A tryptophan on a helix of Cas1, the CRISPR-associated endonuclease from Streptococcus, marks one end of the site occupied by this 72-residue minibinder. All structures and effects on binding are computed, and none has been tested by experiment.

Target sequence: MFNDILNQSGFSFVKRTKRPPRDPLNALISFCNTILYSRVLRLIWQARLDPEIGVLHASNNRPYSLHLDFADYMKPVIVDRVILSLINKHQINATEHFEEREDGSFYLNLEGKYIVLRSFEDKLQTRLVMGGSTYTYAQLIQHDIRQFKRILQQDGDLKRLKPYKYY

Starting binder sequence: DDDEEWFWWFLRELFERVERQVRRQGFHDDRLERLVRRFRRSDSPEDMVDVLEGFILHLAMNDFYDFDFLDR

Target residues are introduced by "Cas1", as with that tryptophan, Cas1 Trp45; all others belong to the binder. The binder meets the site with its first helix, third helix and C-terminal loop. Each mutant is built on the baseline, the best design so far, and compared with it.

## Mutant 1: I56D+A60K+R72Y

On the third helix, Ile56 rests against Cas1 Ser38 and Ala60 against Cas1 Phe31, while the terminal Arg72 makes a backbone hydrogen bond with Cas1 Arg62. The predicted interaction with the target suffers greatly. No reliable pose emerges, so contacts cannot explain the result, although putting charges in place of nonpolar interface residues is a plausible cause. The baseline stays.

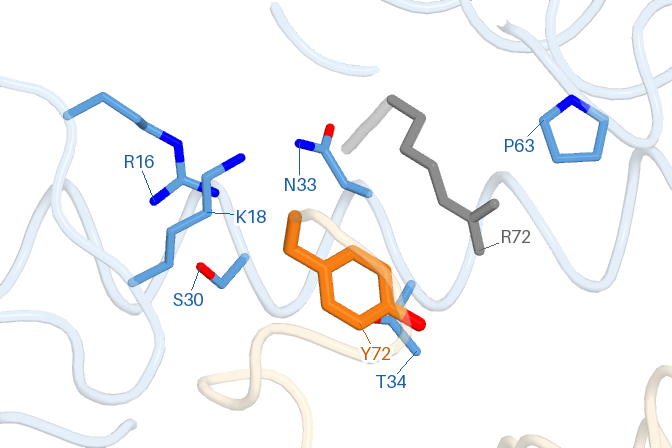
R72Y, overlaid on the earlier pose near Cas1 Arg16, Lys18 and Pro63, with the old side chain gray, the new one orange and target residues blue. In every panel, a dashed line is a polar contact in that particular model; a bond that most other predictions lack is treated as absent in the text.

## Mutant 2: F10Q+L11M

In the first helix, Phe10 touches Cas1 Leu41, Pro51 and Tyr64, and Leu11 also meets Cas1 Leu41. Carrying F10Q+L11M, the binder is predicted to bind much like the baseline. Gln10 lies against Cas1 Pro63, while Met11 reaches Cas1 Leu41 and His67. The new contacts may offset the lost ring, but neither swap is kept.

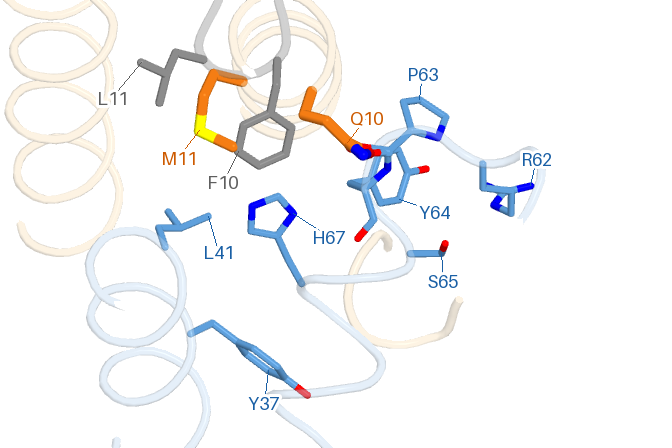
F10Q+L11M beside Cas1 Leu41, Pro63, Tyr64 and His67.

## Mutant 3: E53Q+M61V+F69N

Glu53 forms a salt bridge with Cas1 Arg42, Met61 lies among Cas1 Phe31, Lys113 and Tyr114, and Phe69 grazes Cas1 Leu68. Per the model, these swaps probably lower affinity sharply. The pose shifts, Gln53 trades the salt bridge for a hydrogen bond, and Val61 retains only a backbone hydrogen bond with Cas1 Lys113. Asn69 remains peripheral, so the lost charge pair and shortened nonpolar side chain are the likelier causes.

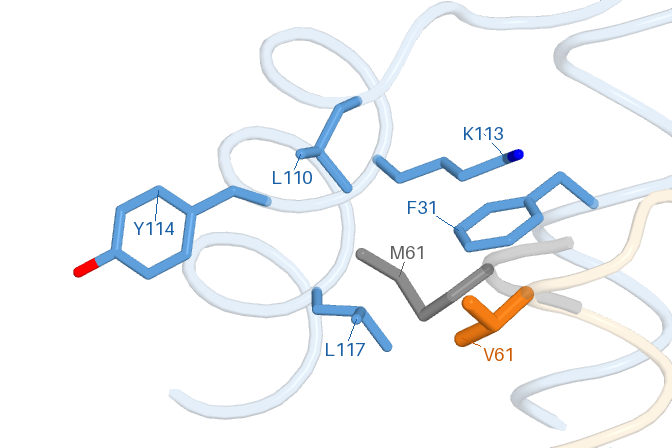
M61V among Cas1 Phe31, Lys113, Tyr114 and Leu117.

## Mutant 4: E46L+D71W

Glu46 pairs with Cas1 Arg42 and hydrogen-bonds to Cas1 Trp45, while Asp71 pairs with Cas1 Lys18 and Arg19. E46L+D71W is expected to leave the binder holding the target less tightly. Leu46 only brushes its former partners, and Trp71 settles against Cas1 Leu68. That nonpolar contact apparently cannot repay the polar bonds given up.

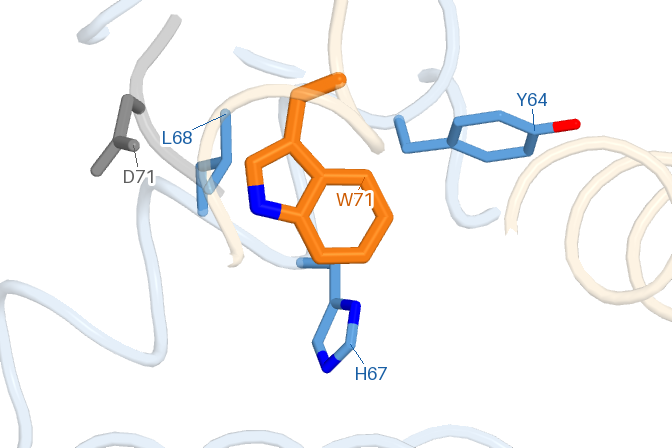
D71W near Cas1 Tyr64, His67 and Leu68, with the old binder overlaid on the new pose.

## Mutant 5: F10Y+V49D+F67Q

Phe10 contacts Cas1 Leu41, Pro51 and Tyr64, Val49 sits against Cas1 Arg42 and Trp45, and Phe67 makes a backbone hydrogen bond with Cas1 Arg19. The predicted effect on binding is strongly unfavorable. Tyr10 keeps the same partners, and Gln67 makes little contact. Asp49 pairs with Cas1 Arg42, but Asp50 loses its own bridge there, and both Asp49 and Glu46 lack contact with Cas1 Trp45. A carboxylate probably makes a poor cover for the indole ring.

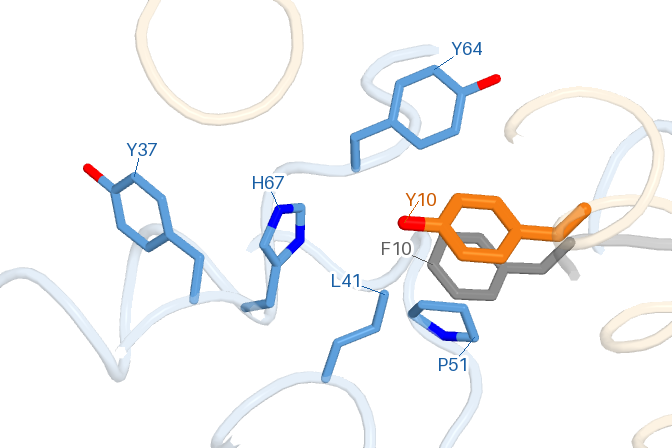
F10Y among Cas1 Leu41, Pro51 and Tyr64.

## Mutant 6: Y65F+D66N

In the loop, Tyr65 touches Cas1 Ser30, Phe31, Thr34 and Tyr107. Asp66 pairs with Cas1 Arg16 and also meets Cas1 Lys18, Arg19 and Ser30. The modeled interaction is essentially unaffected. Phe65 occupies much the same patch, and Asn66 gives up the salt bridge but hydrogen-bonds to the backbone of Cas1 Lys18. Neither the hydroxyl nor the charge seems essential, and the baseline is unchanged.

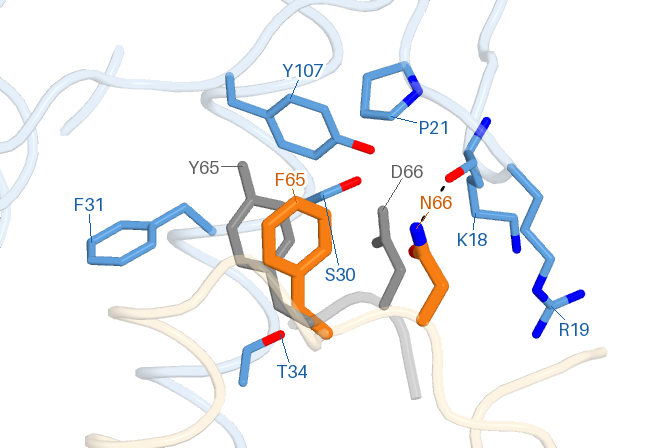
Y65F+D66N near Cas1 Lys18, Arg19, Ser30 and Tyr107.

## Mutant 7: D50T+D71R

Asp50 forms a salt bridge with Cas1 Arg42, and Asp71 does so with Cas1 Lys18 and Arg19. Carrying D50T+D71R, the binder is predicted to bind better than the baseline. The pose shifts, and Thr50 hydrogen-bonds to Cas1 Arg42. Arg71 lies along Cas1 Leu68 and pairs with Cas1 Asp69 and Asp72. Reversing the charge plausibly anchors the tail on this acidic patch, though the swaps are not tested separately. This mutant becomes the baseline.

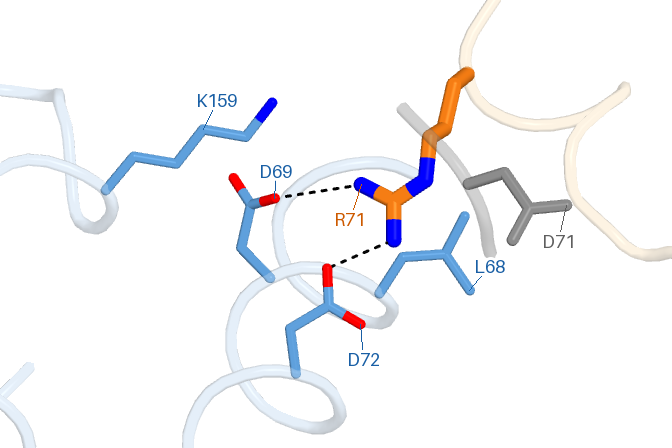
D71R beside Cas1 Leu68, Asp69 and Asp72, with the old binder overlaid on the new pose.

## Mutant 8: P45L+E53R

Pro45 touches Cas1 Trp45, and Glu53 now bridges Cas1 Arg39 and Arg42 while contacting Cas1 Ser38. Per the model, P45L+E53R probably lowers affinity. Leu45 preserves the tryptophan contact, but Arg53 brings a positive charge close to both target arginines. Repulsion in place of attraction is the likely reason.

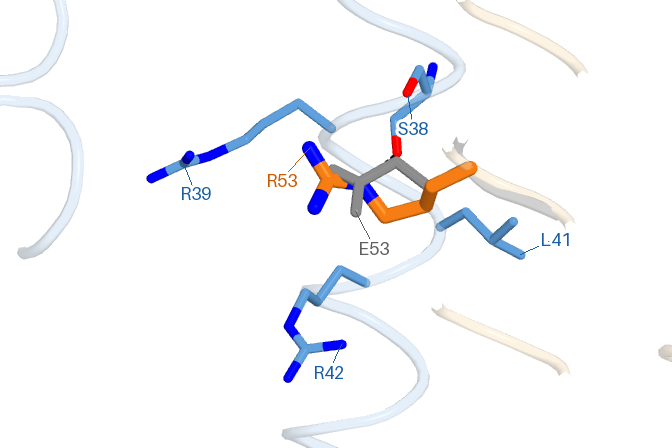
E53R near Cas1 Ser38, Arg39 and Arg42.

## Mutant 9: E46K+V49Y

Glu46 makes polar bonds with Cas1 Arg42 and Trp45, and Val49 rests against the same pair. These swaps probably leave the binder less tightly bound, by the model's estimate. Tyr49 keeps both partners, whereas Lys46 finds no lasting contact, and Thr50 loses its hydrogen bond to Cas1 Arg42. Like leucine, lysine cannot accept a hydrogen bond from the indole, which may explain the decline.

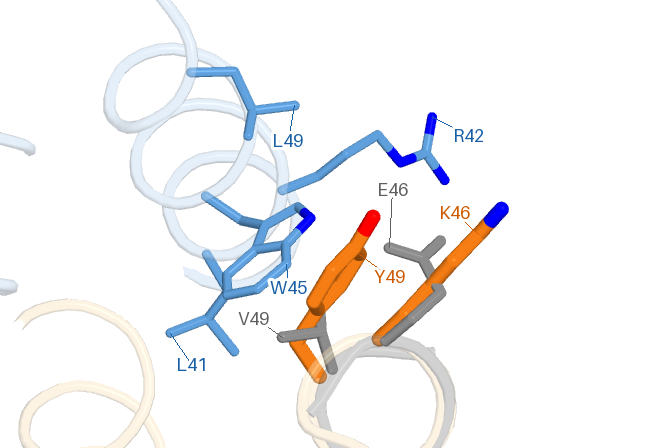
E46K+V49Y beside Cas1 Arg42 and Trp45.

## Mutant 10: A60L+Y65R

Ala60 fits against Cas1 Phe31 and Thr34, and Tyr65 touches Cas1 Pro21, Ser30, Phe31 and Tyr107. The computed effect on binding is highly unfavorable. Leu60 keeps the same neighbors, but the pose shifts and Glu53 parts from Cas1 Ser38. Arg65 retains only Cas1 Pro21 and Tyr107. The larger residue at position 60 may push the helix aside, while arginine seems to cover the patch less well than a ring.

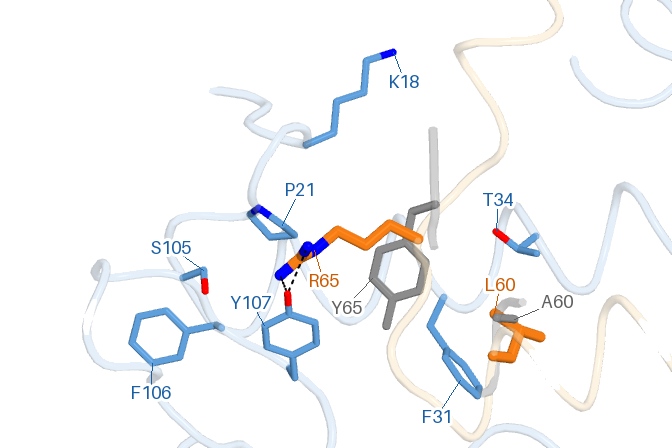
A60L+Y65R near Cas1 Pro21, Phe31, Thr34 and Tyr107.

## Mutant 11: V49I+M61S+R71K

Val49 meets Cas1 Arg42 and Trp45, Met61 spans Cas1 Phe31, Lys113, Tyr114 and Leu117, and Arg71 pairs with Cas1 Asp69 and Asp72. The predicted interaction suffers badly. Ile49 keeps its partners, and Lys71 still pairs with Cas1 Asp72, though not with Cas1 Asp69. Ser61, like valine before it, retains only the backbone hydrogen bond, making the vacated methionine site the leading suspect.

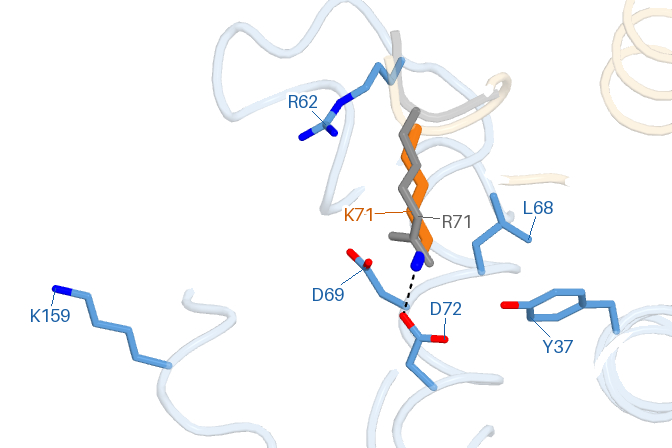
R71K beside Cas1 Arg62, Leu68, Asp69 and Asp72.

## Mutant 12: E53D+F67L+R71W

Glu53 bridges Cas1 Arg39 and Arg42, Phe67 now lies against Cas1 Thr34 and Tyr37, and Arg71 engages Cas1 Leu68, Asp69 and Asp72. With these swaps, the binder is expected to bind far worse than the baseline. The shorter Asp53 keeps Cas1 Arg39 but misses Cas1 Arg42, and Leu67 loses Cas1 Tyr37. Trp71 contacts Cas1 Tyr37, His67 and Leu68 but cannot form salt bridges. All these losses may contribute.

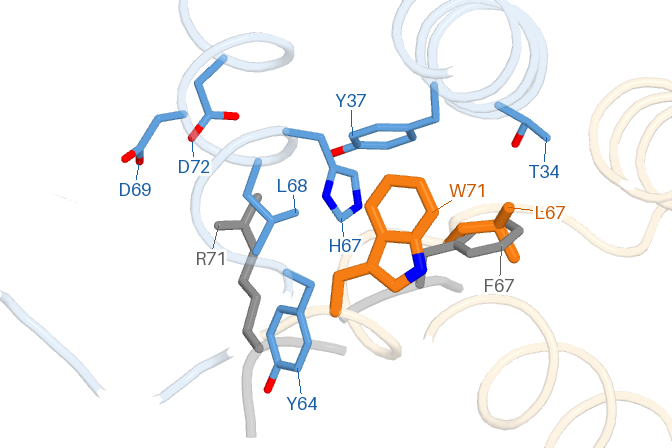
F67L+R71W near Cas1 Thr34, Tyr37, His67 and Leu68.

## Mutant 13: E13D+L57A+D68E

Glu13 touches and hydrogen-bonds to Cas1 Tyr64, Leu57 meets Cas1 Leu117, and Asp68 pairs with Cas1 Lys18 and Arg19. Per the model, the combination probably lowers affinity. Asp13 keeps only the hydrogen bond, and Glu68 touches Cas1 Arg19 without a salt bridge. Ala57 falls short of Cas1 Leu117, which Met61 also loses. Both thinner nonpolar contact and lost charge pairs could be responsible.

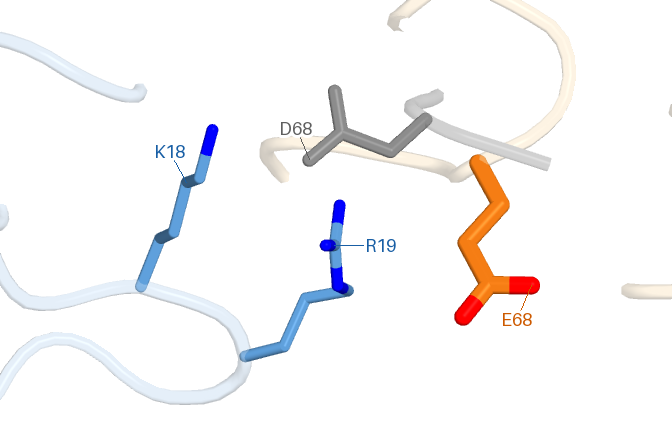
D68E beside Cas1 Lys18 and Arg19.

## Mutant 14: I56F+L57I+Y65R

Ile56 rests against Cas1 Ser38, Leu57 against Cas1 Leu117, and Tyr65 against Cas1 Pro21, Ser30, Phe31 and Tyr107. These swaps probably loosen the predicted binding. Phe56 adds Cas1 His67, and Arg65 hydrogen-bonds to Cas1 Tyr107 but again leaves Cas1 Phe31. Ile57 meets Cas1 Ser38 instead of Cas1 Leu117, which also slips from Met61. Poorer coverage of these hydrophobic residues likely outweighs the gains.

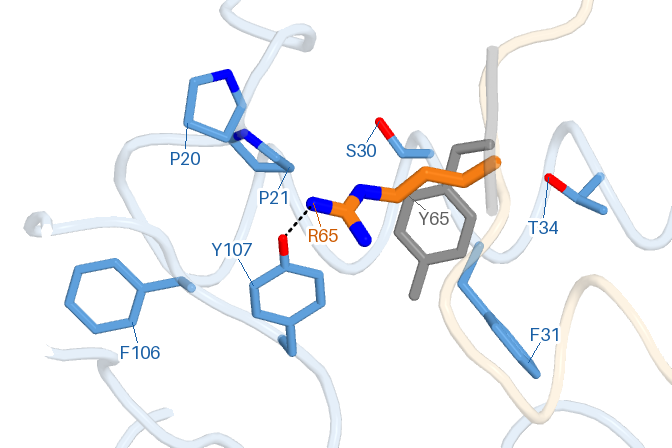
Y65R near Cas1 Ser30, Phe31 and Tyr107.

## Mutant 15: W6A+L14I+V49L

Trp6 touches Cas1 Leu56, His57 and Pro63, Leu14 touches Cas1 Leu41 and Tyr64, and Val49 meets Cas1 Arg42 and Trp45. The predicted effect on binding is favorable. Ala6, Phe7 and Phe10 all come to rest against Cas1 Pro51, and Ile14 meets Cas1 His67. Leu49 keeps the valine's partners and adds Cas1 Leu41. Removing the bulky tryptophan may let the first helix seat better while leucine fills more space, but no swap can be credited alone. This mutant becomes the baseline.

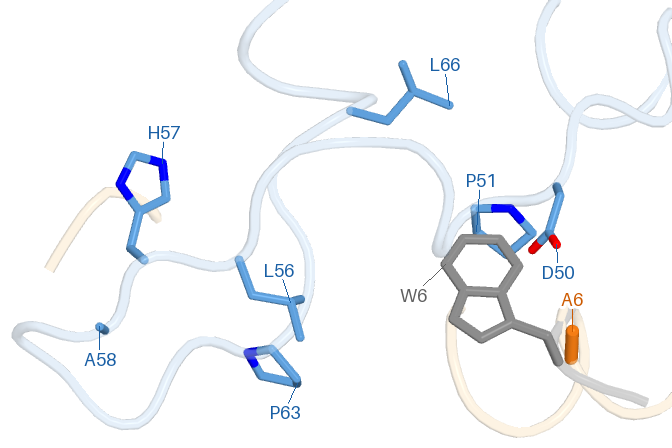
W6A near Cas1 Pro51, Leu56, His57 and Pro63.

## Mutant 16: E46Q+I56V+D66F

Glu46 pairs with Cas1 Arg42 and hydrogen-bonds to Cas1 Trp45. Ile56 touches Cas1 Thr34 and Ser38, and Asp66 only skims Cas1 Thr34. The computed interaction is about the same. Val56 retains Cas1 Ser38, and Phe66 stays peripheral. Gln46 loses the salt bridge but, unlike leucine or lysine, keeps the hydrogen bond, suggesting that this bond matters more than the charge. The swaps are not kept.

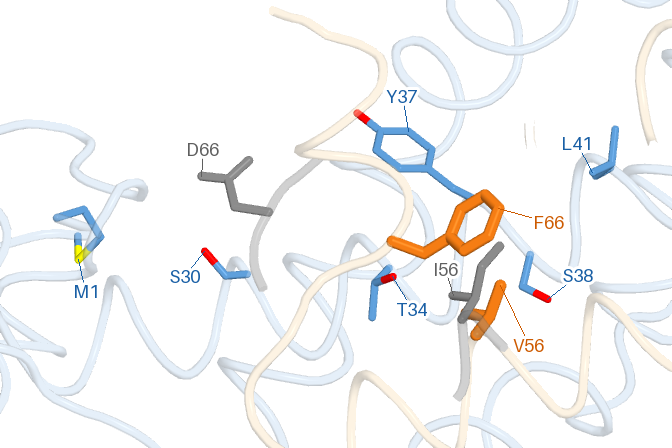
I56V+D66F near Cas1 Ser30, Thr34 and Ser38.

## The final design

The best design is mutant 15, which carries W6A+L14I+V49L+D50T+D71R. It is predicted to bind far better than the starting binder, and its interface is modeled with confidence.

Final binder sequence: DDDEEAFWWFLREIFERVERQVRRQGFHDDRLERLVRRFRRSDSPEDMLTVLEGFILHLAMNDFYDFDFLRR

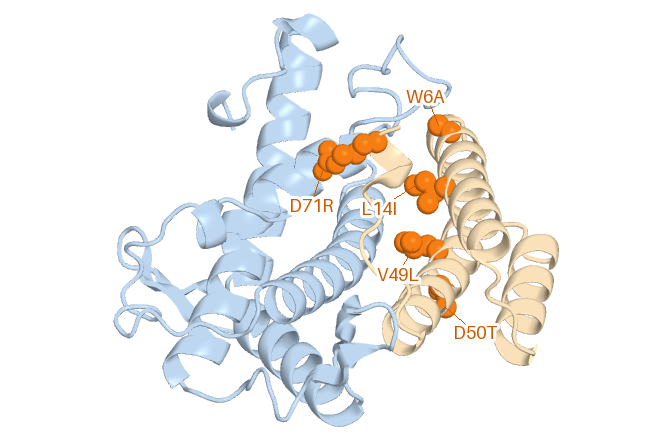
The whole final complex, with Cas1 pale blue, the binder pale orange and side chains that differ from the start as orange spheres.

Because the swaps come in groups, each preference below is an inference. Along the third helix, the predictions favor a hydrogen-bond acceptor at position 46 for Cas1 Trp45, leucine at 49 against Cas1 Leu41, Arg42 and Trp45, and glutamate at 53 to reach Cas1 Arg42. They also favor a modest aliphatic residue at 56, leucine at 57 for Cas1 Leu117, alanine at 60 against Cas1 Phe31, and the long methionine at 61 beside Cas1 Lys113 and Tyr114.

In the first helix, the favored arrangement has a small residue at 6, with Phe7 and Phe10 around Cas1 Pro51. In the loop, it has aromatic rings at 65 and 67 and arginine at 71 facing Cas1 Asp72, while position 66 is tolerant. Asp63, which pairs with Cas1 Arg101 and Lys113, is never varied.

The predictions weigh against positive charge at 46, 53 or 65, aspartate at 49 or 56, added bulk at 60, and shorter side chains at 53, 57 or 61.